The target is 17306_t:CDS:1, from Glomeromycetes.

Target sequence: MGEVLRIDGLKAITITDQDGVILIQSVLDDVSPGMLEPAISTTFAAISEQASKLGLKKNKSIVSLHELYQIVQFNHSPLITTLIADANANTGVLLDLETELKDVIDTIAVALSERH

Starting binder sequence: MRKEEEFPVRGPNGRLEVYNVNAPENPNRFAMLILLESPEEAAEAFESFRKALEELARRDGRLRYTIRQQGAVVIIEVEFPN

Predicted starting complex, target first:
């Protein structure tokens, strides 16, 4: 987790359930609170919801590019991992993080299933 | 002339693929790349997103967008009013 946050331009990693409940969040020192919850237009929210409906049945990754930042999401049902990074961060490196994070994600998923 | 940026993205086969996307230049613009497992799944997603975008544009005539498919990736570029 700490090693992953040393990737150039990566600002935050958040792991949520499918309802958006934050399970783990790791944030760098100089990230403003607004960057953790970037402004989302109604249009972006609608498209993201459509993508989520499709992703429930298919593995997918989503990259969202904005003026000052990018968002990379991985769907590992029942968990969603969201990376927030500088707009100029290397998107391919961010996408490769999926492999590095898999063990953490699997551990959380097991812990959630044991709570029921 | 708008600057296109190349995005080397690892495809479902683990190979790097390059996509050219117009960099968003103001806060009213964004782009989305949706990476699916196959071109067939991307075609289904393309049609689903196309229909959703048409409905959104019907509700707000100021919405501007493009949508395209490249291999297993659907690419959406959007501009919306303030």

Every structure and outcome here is a prediction, and none has been measured.

The first candidate carries the binder edits P24H, L35H, F49T and A52Y. According to the prediction, they make the binder far worse at holding the target, and no reliable pose emerges. In the starting design, Phe49 rests against target Ile47, Gln50, Ala51 and Leu54. A small threonine probably cannot cover that patch, though any of the edits may contribute.

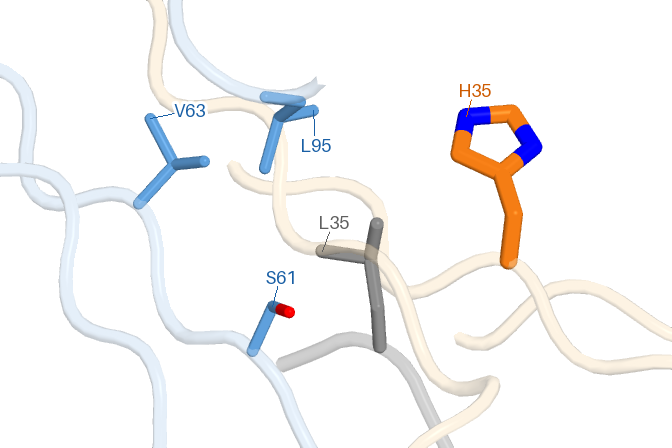
L35H, overlaid on the earlier pose, near target Ser61, Val63 and Leu95, with the old side chain gray, the new orange and the target blue. The close-ups each come from a single predicted structure, whose polar contacts are dashed; the text follows the consensus of the predictions, so the two can differ.

Judged against the parent sequence, meaning the best design so far, the candidate with M32S and L33N has a much looser predicted hold and no dependable pose. Binder Met32 ordinarily meets target Phe44, Ile47 and Ser64, while its strand neighbor Leu33 covers target Val63 and Leu65. Polar replacements likely give up hydrophobic packing on both faces of the strand.

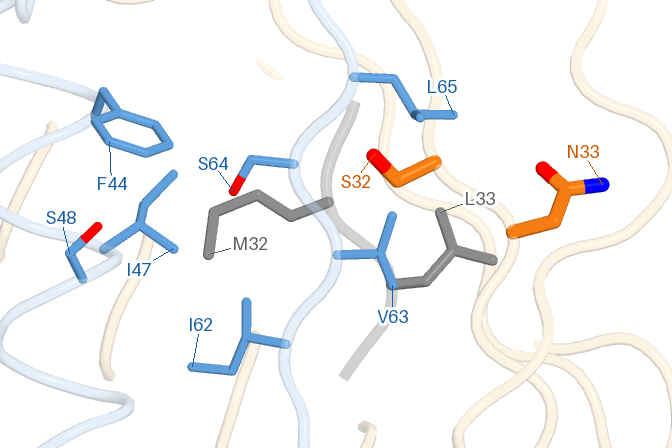
M32S and L33N, overlaid on the earlier pose, near target Phe44, Ile47, Val63 and Leu65.

Think of V9L with E41D as an upgrade to predicted binding. Binder Leu9 keeps valine's contact with target Leu95 and offers more nonpolar surface. In the binder's helix, Asp41 forms a salt bridge to target Lys58, which glutamate only grazes. Either gain might offset the lost bridge between binder Arg10 and target Asp96. This candidate becomes the parent sequence.

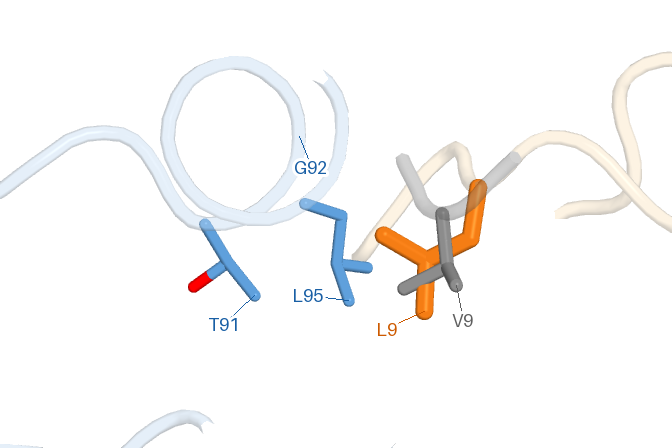
V9L beside target Thr91, Gly92 and Leu95.

The candidate with E25D and E44Y shows greatly reduced computed binding and cannot be placed with confidence. Binder Glu25 and Glu44 only brush target Glu67 and Lys58, respectively, so the contacts do not explain so large a drop.

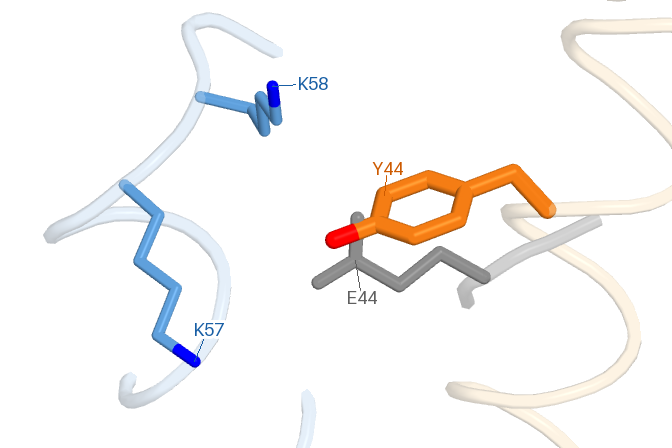
E44Y, overlaid on the earlier pose, near target Lys57 and Lys58.

With A31Q and M32I, predicted binding worsens sharply, leaving no trustworthy pose. Binder Ala31 shares a backbone hydrogen bond with target Leu65. Glutamine may crowd that pairing, or branched isoleucine may fail to follow methionine's reach toward target Phe44 and Ile47.

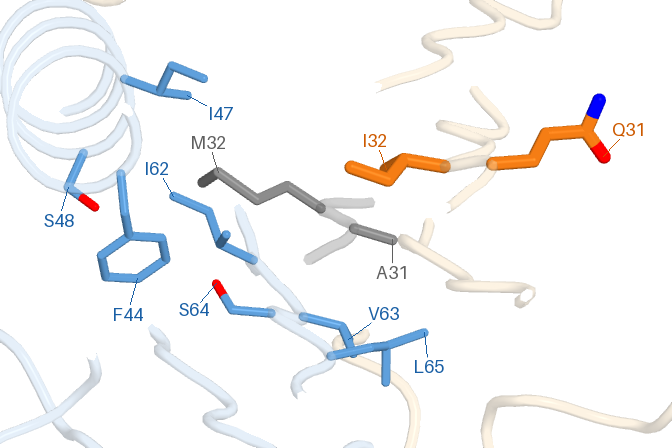
A31Q and M32I, overlaid on the earlier pose, near target Phe44, Ile47 and Leu65.

According to the prediction, E5R, F30M, A31V and F80I make the binder better at holding the target. Flexible Met30 trades phenylalanine's contact with target Ile47 for Ile40, keeping Thr43, Phe44 and His66. Binder Ile80 settles on target Glu37, Ala39 and Ile40, whereas phenylalanine only skims Thr43, and binder Val78 also reaches Ile40.

Strand-favoring Val31 preserves the pairing with target Leu65, and binder position 5 has no lasting contact either way. Covering target Ile40 plausibly helps, but no edit is isolated. All four pass into the parent sequence.

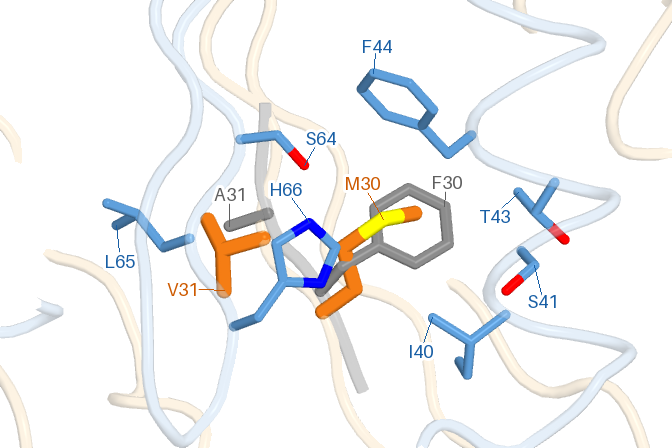
F30M and A31V among target Ile40, Thr43, Phe44, Leu65 and His66.

Against this new parent sequence, the candidate with N26S and V31P has a far looser modelled hold. Binder position 26 loses only a faint touch on target Glu67, and Pro31 retains packing and a backbone hydrogen bond with target Leu65. The contacts explain little, but proline restricts the backbone and lacks an amide hydrogen, so it may strain the strand.

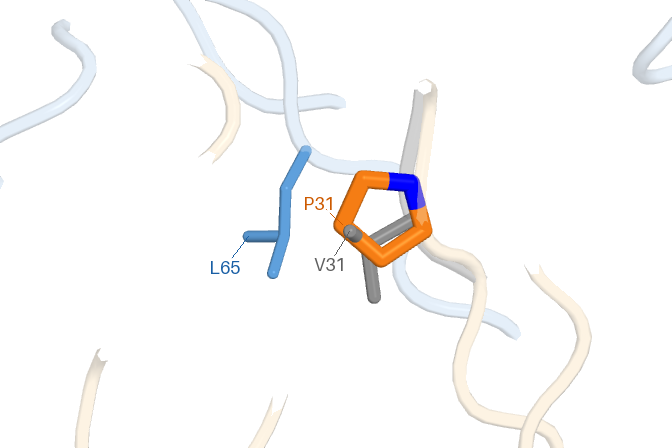
V31P beside target Leu65.

Think of N26D with I80F as roughly neutral for predicted binding. Binder position 26 still just grazes target Glu67. Phe80 keeps target Ala39 and Ile40 but loses Glu37, and binder Val78 leaves Ile40. Either hydrophobic residue seems acceptable at position 80, and the parent sequence stays unchanged.

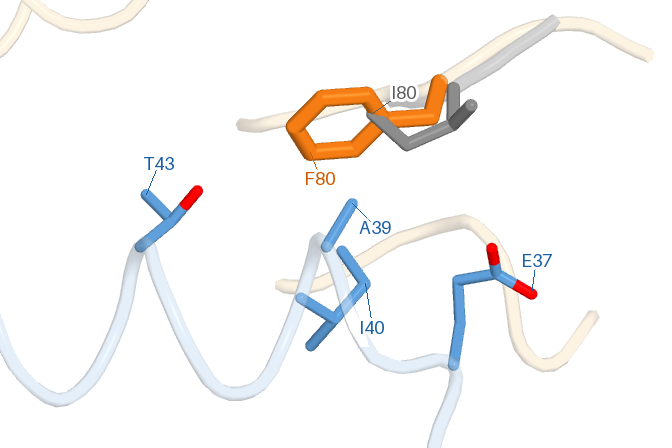
I80F near target Glu37, Ala39, Ile40 and Thr43.

The candidate with N26R and M32D shows much weaker computed binding. Binder Arg26 finds no stable partner, while Asp32 hydrogen-bonds to target Ser64 but abandons Phe44 and Ile47. That bond probably cannot repay the cost of putting a charge beside a hydrophobic patch.

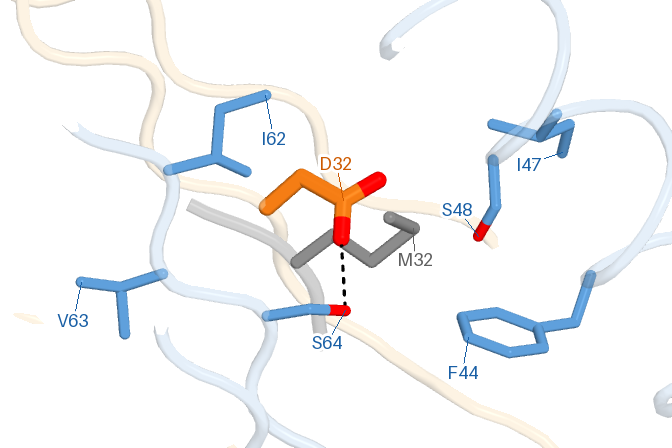
M32D facing target Phe44, Ile47 and Ser64.

With L33E, L36I, L56E and I80W, expected binding worsens greatly. Binder Glu33 keeps its backbone bond to target Val63 but loses leucine's packing on Val63 and Leu65, and Trp80 leaves the patch around target Ile40. Position 36 moves from target Lys60 to Lys58 and Asn59, and position 56 from Thr43 to Ala46. Lost nonpolar packing may outweigh the new backbone bonds at binder Leu35.

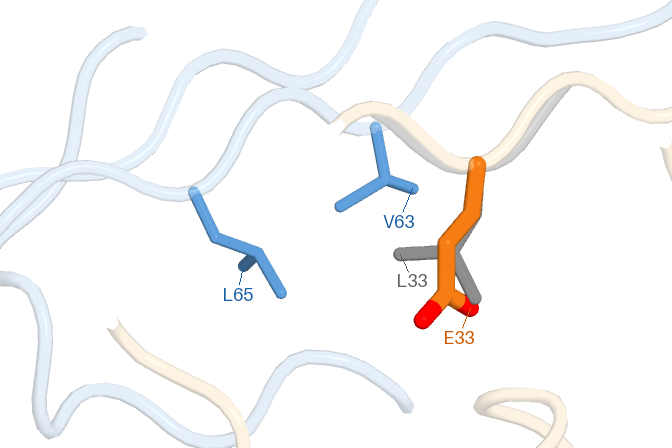
L33E beside target Val63 and Leu65.

According to the prediction, P24I, N26S, M30F and I80V make the binder worse at holding the target. Binder Ile24 adds contact with target Glu67, while Ser26 stays peripheral. Both Phe30 and the smaller Val80 lose target Ile40, again suggesting that covering it matters.

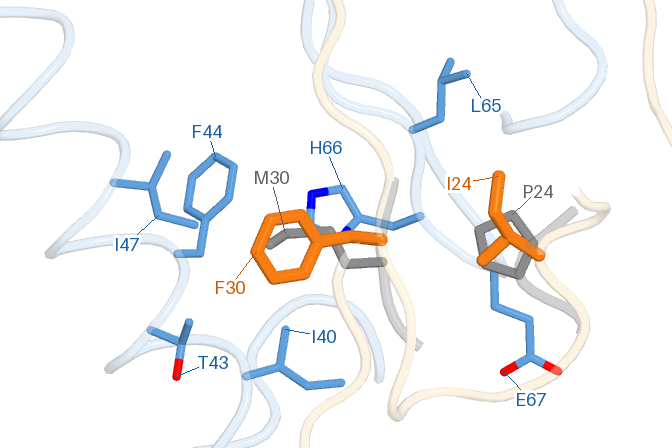
M30F and P24I near target Ile40, Phe44, His66 and Glu67.

Judged against the parent sequence, the candidate with N28R and M30F has a much looser predicted hold. Binder position 28 remains marginal, but Phe30 exchanges target Ile40 and Thr43 for Ile47. The pose shifts, and binder Val78 and Ile80 lose contacts too. The rigid ring may seat less well than methionine, although arginine could share responsibility.

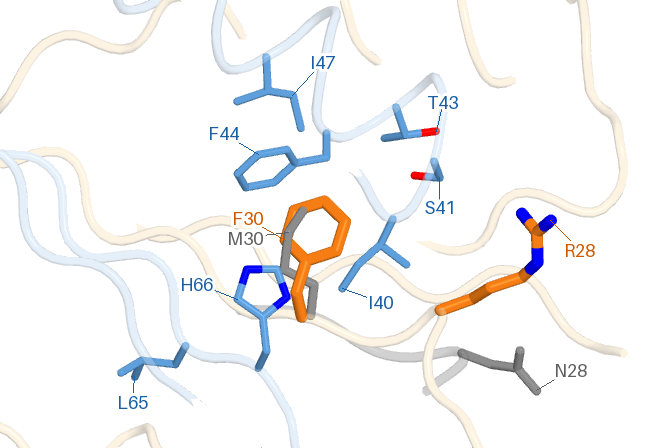
M30F and N28R near target Ile40, Thr43, Phe44 and Ile47.

Think of L9I, I34V, F49M and I76R as a large downgrade to modelled binding, with no convincing pose. In the parent sequence, Leu9 meets target Thr91 and Leu95, Ile34 meets target Ile62, and Phe49 and Ile76 converge on target Ile47. Charged arginine in that nonpolar cluster is a likely cause, though the other edits reshape packing side chains as well.

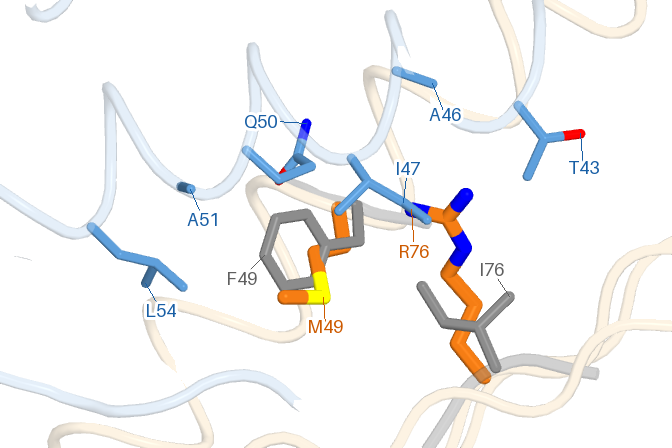
F49M and I76R near target Ile47, Gln50 and Ala51.

The candidate with E25K and R29D shows reduced predicted binding. Both positions touch the target only lightly before and after, and Lys25 forms no salt bridge with target Glu67. The effect may be indirect, since binder Met30 and Val78 lose target Ile40, and binder Val31 loses its packing against target Leu65.

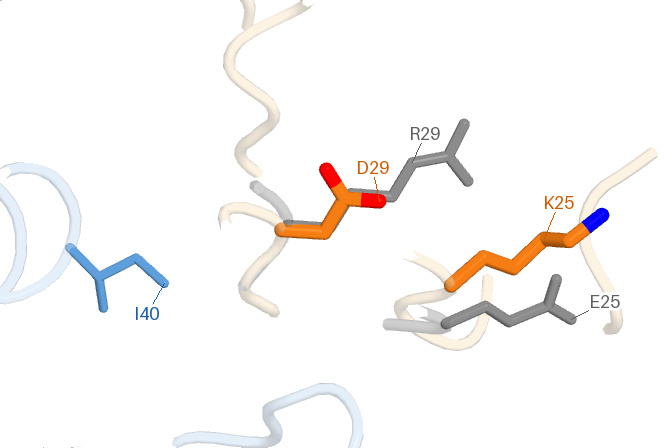
R29D and E25K with target Ile40.

With I34V and L56N, computed binding worsens sharply. Binder Val34 still meets target Ile62, while Asn56 replaces leucine's packing on target Thr43 with a hydrogen bond. Binder Met30 also loses Thr43, and binder Phe7 loses target Thr91. Thinner hydrophobic coverage may be the reason.

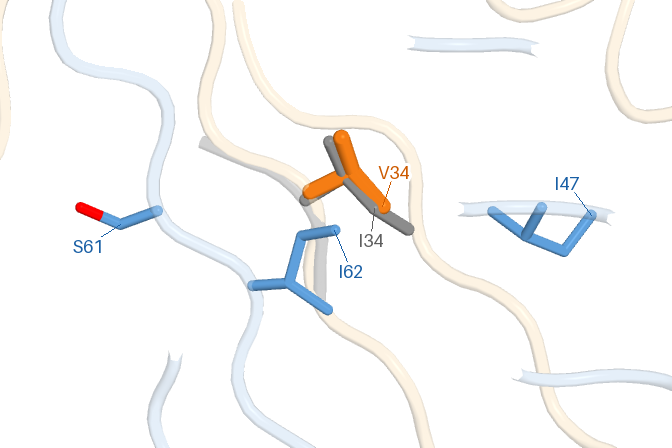
I34V near target Ile47, Ser61 and Ile62.

According to the prediction, E25N, I34L, L35H and L56K make the binder far worse at holding the target. Binder Asn25 stays peripheral, Leu34 leaves target Ile62, and His35 gains a backbone bond to target Lys60 but loses Leu95. Lys56 moves from target Thr43 to nonpolar Ile47. The added hydrogen bonds, including some from binder Arg5, apparently cannot replace the disturbed packing.

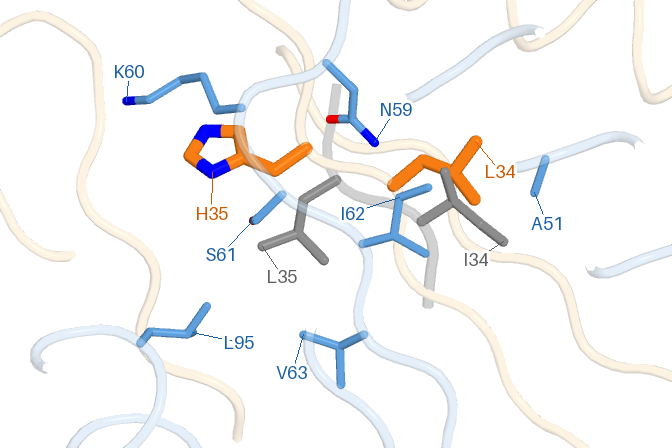
L35H and I34L near target Lys60, Ser61, Ile62 and Leu95.

Compared with the parent sequence, the candidate with M30F, L35I, D41E and I76L has a looser predicted hold. Binder Ile35 and Leu76 preserve their positions' contacts, and position 41 has no steady partner here with either residue. Phe30 again gives up target Ile40 and Thr43, a plausible cause that is never tested alone.

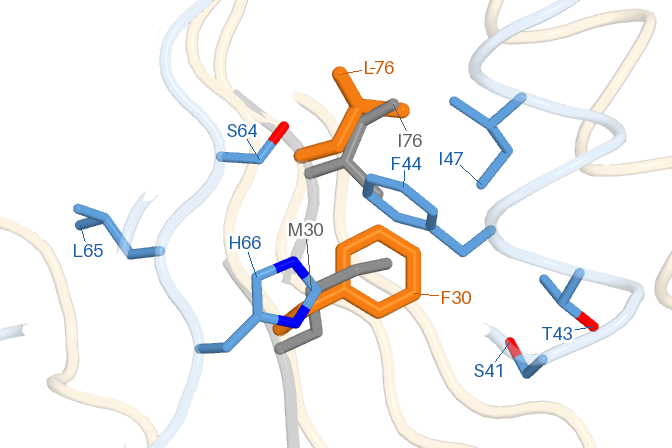
M30F and I76L near target Thr43, Phe44, Ile47 and His66.

The best design overall carries E5R, V9L, F30M, A31V, E41D and F80I. It has a confidently modelled interface and is predicted to bind far better than the start.

Final binder sequence: MRKEREFPLRGPNGRLEVYNVNAPENPNRMVMLILLESPEDAAEAFESFRKALEELARRDGRLRYTIRQQGAVVIIEVEIPN

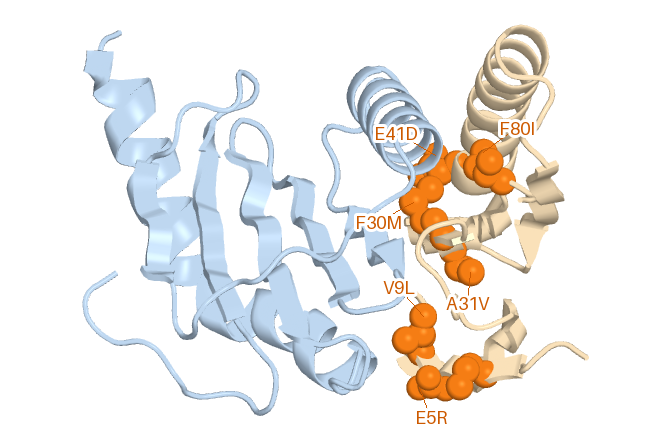
The final complex, with the target pale blue, the binder pale orange and side chains that differ from the start as orange spheres.

The predictions favor a binder strand whose positions 31, 33 and 35 pair with the backbone of target Leu65, Val63 and Ser61. Its side chains are best kept nonpolar: valine or alanine at 31, methionine at 32 for target Phe44 and Ile47, leucine at 33 for Val63 and Leu65, isoleucine at 34 for Ile62, and leucine at 35 for Leu95.

Around that strand, they favor covering target Ile40 with binder Met30, Val78 and isoleucine or phenylalanine at 80. Binder Phe49, Leu53 and Ile76 surround target Ile47, binder Leu56 covers target Thr43, and binder Phe7 and Leu9 reach the patch at target Thr91 and Leu95.

Because the edits come in groups, these preferences remain inferences. The predictions argue against proline at binder position 31, a return to phenylalanine at 30, reshaped side chains at 32 or 34, and polar or charged replacements at the hydrophobic contacts, even when they add a hydrogen bond.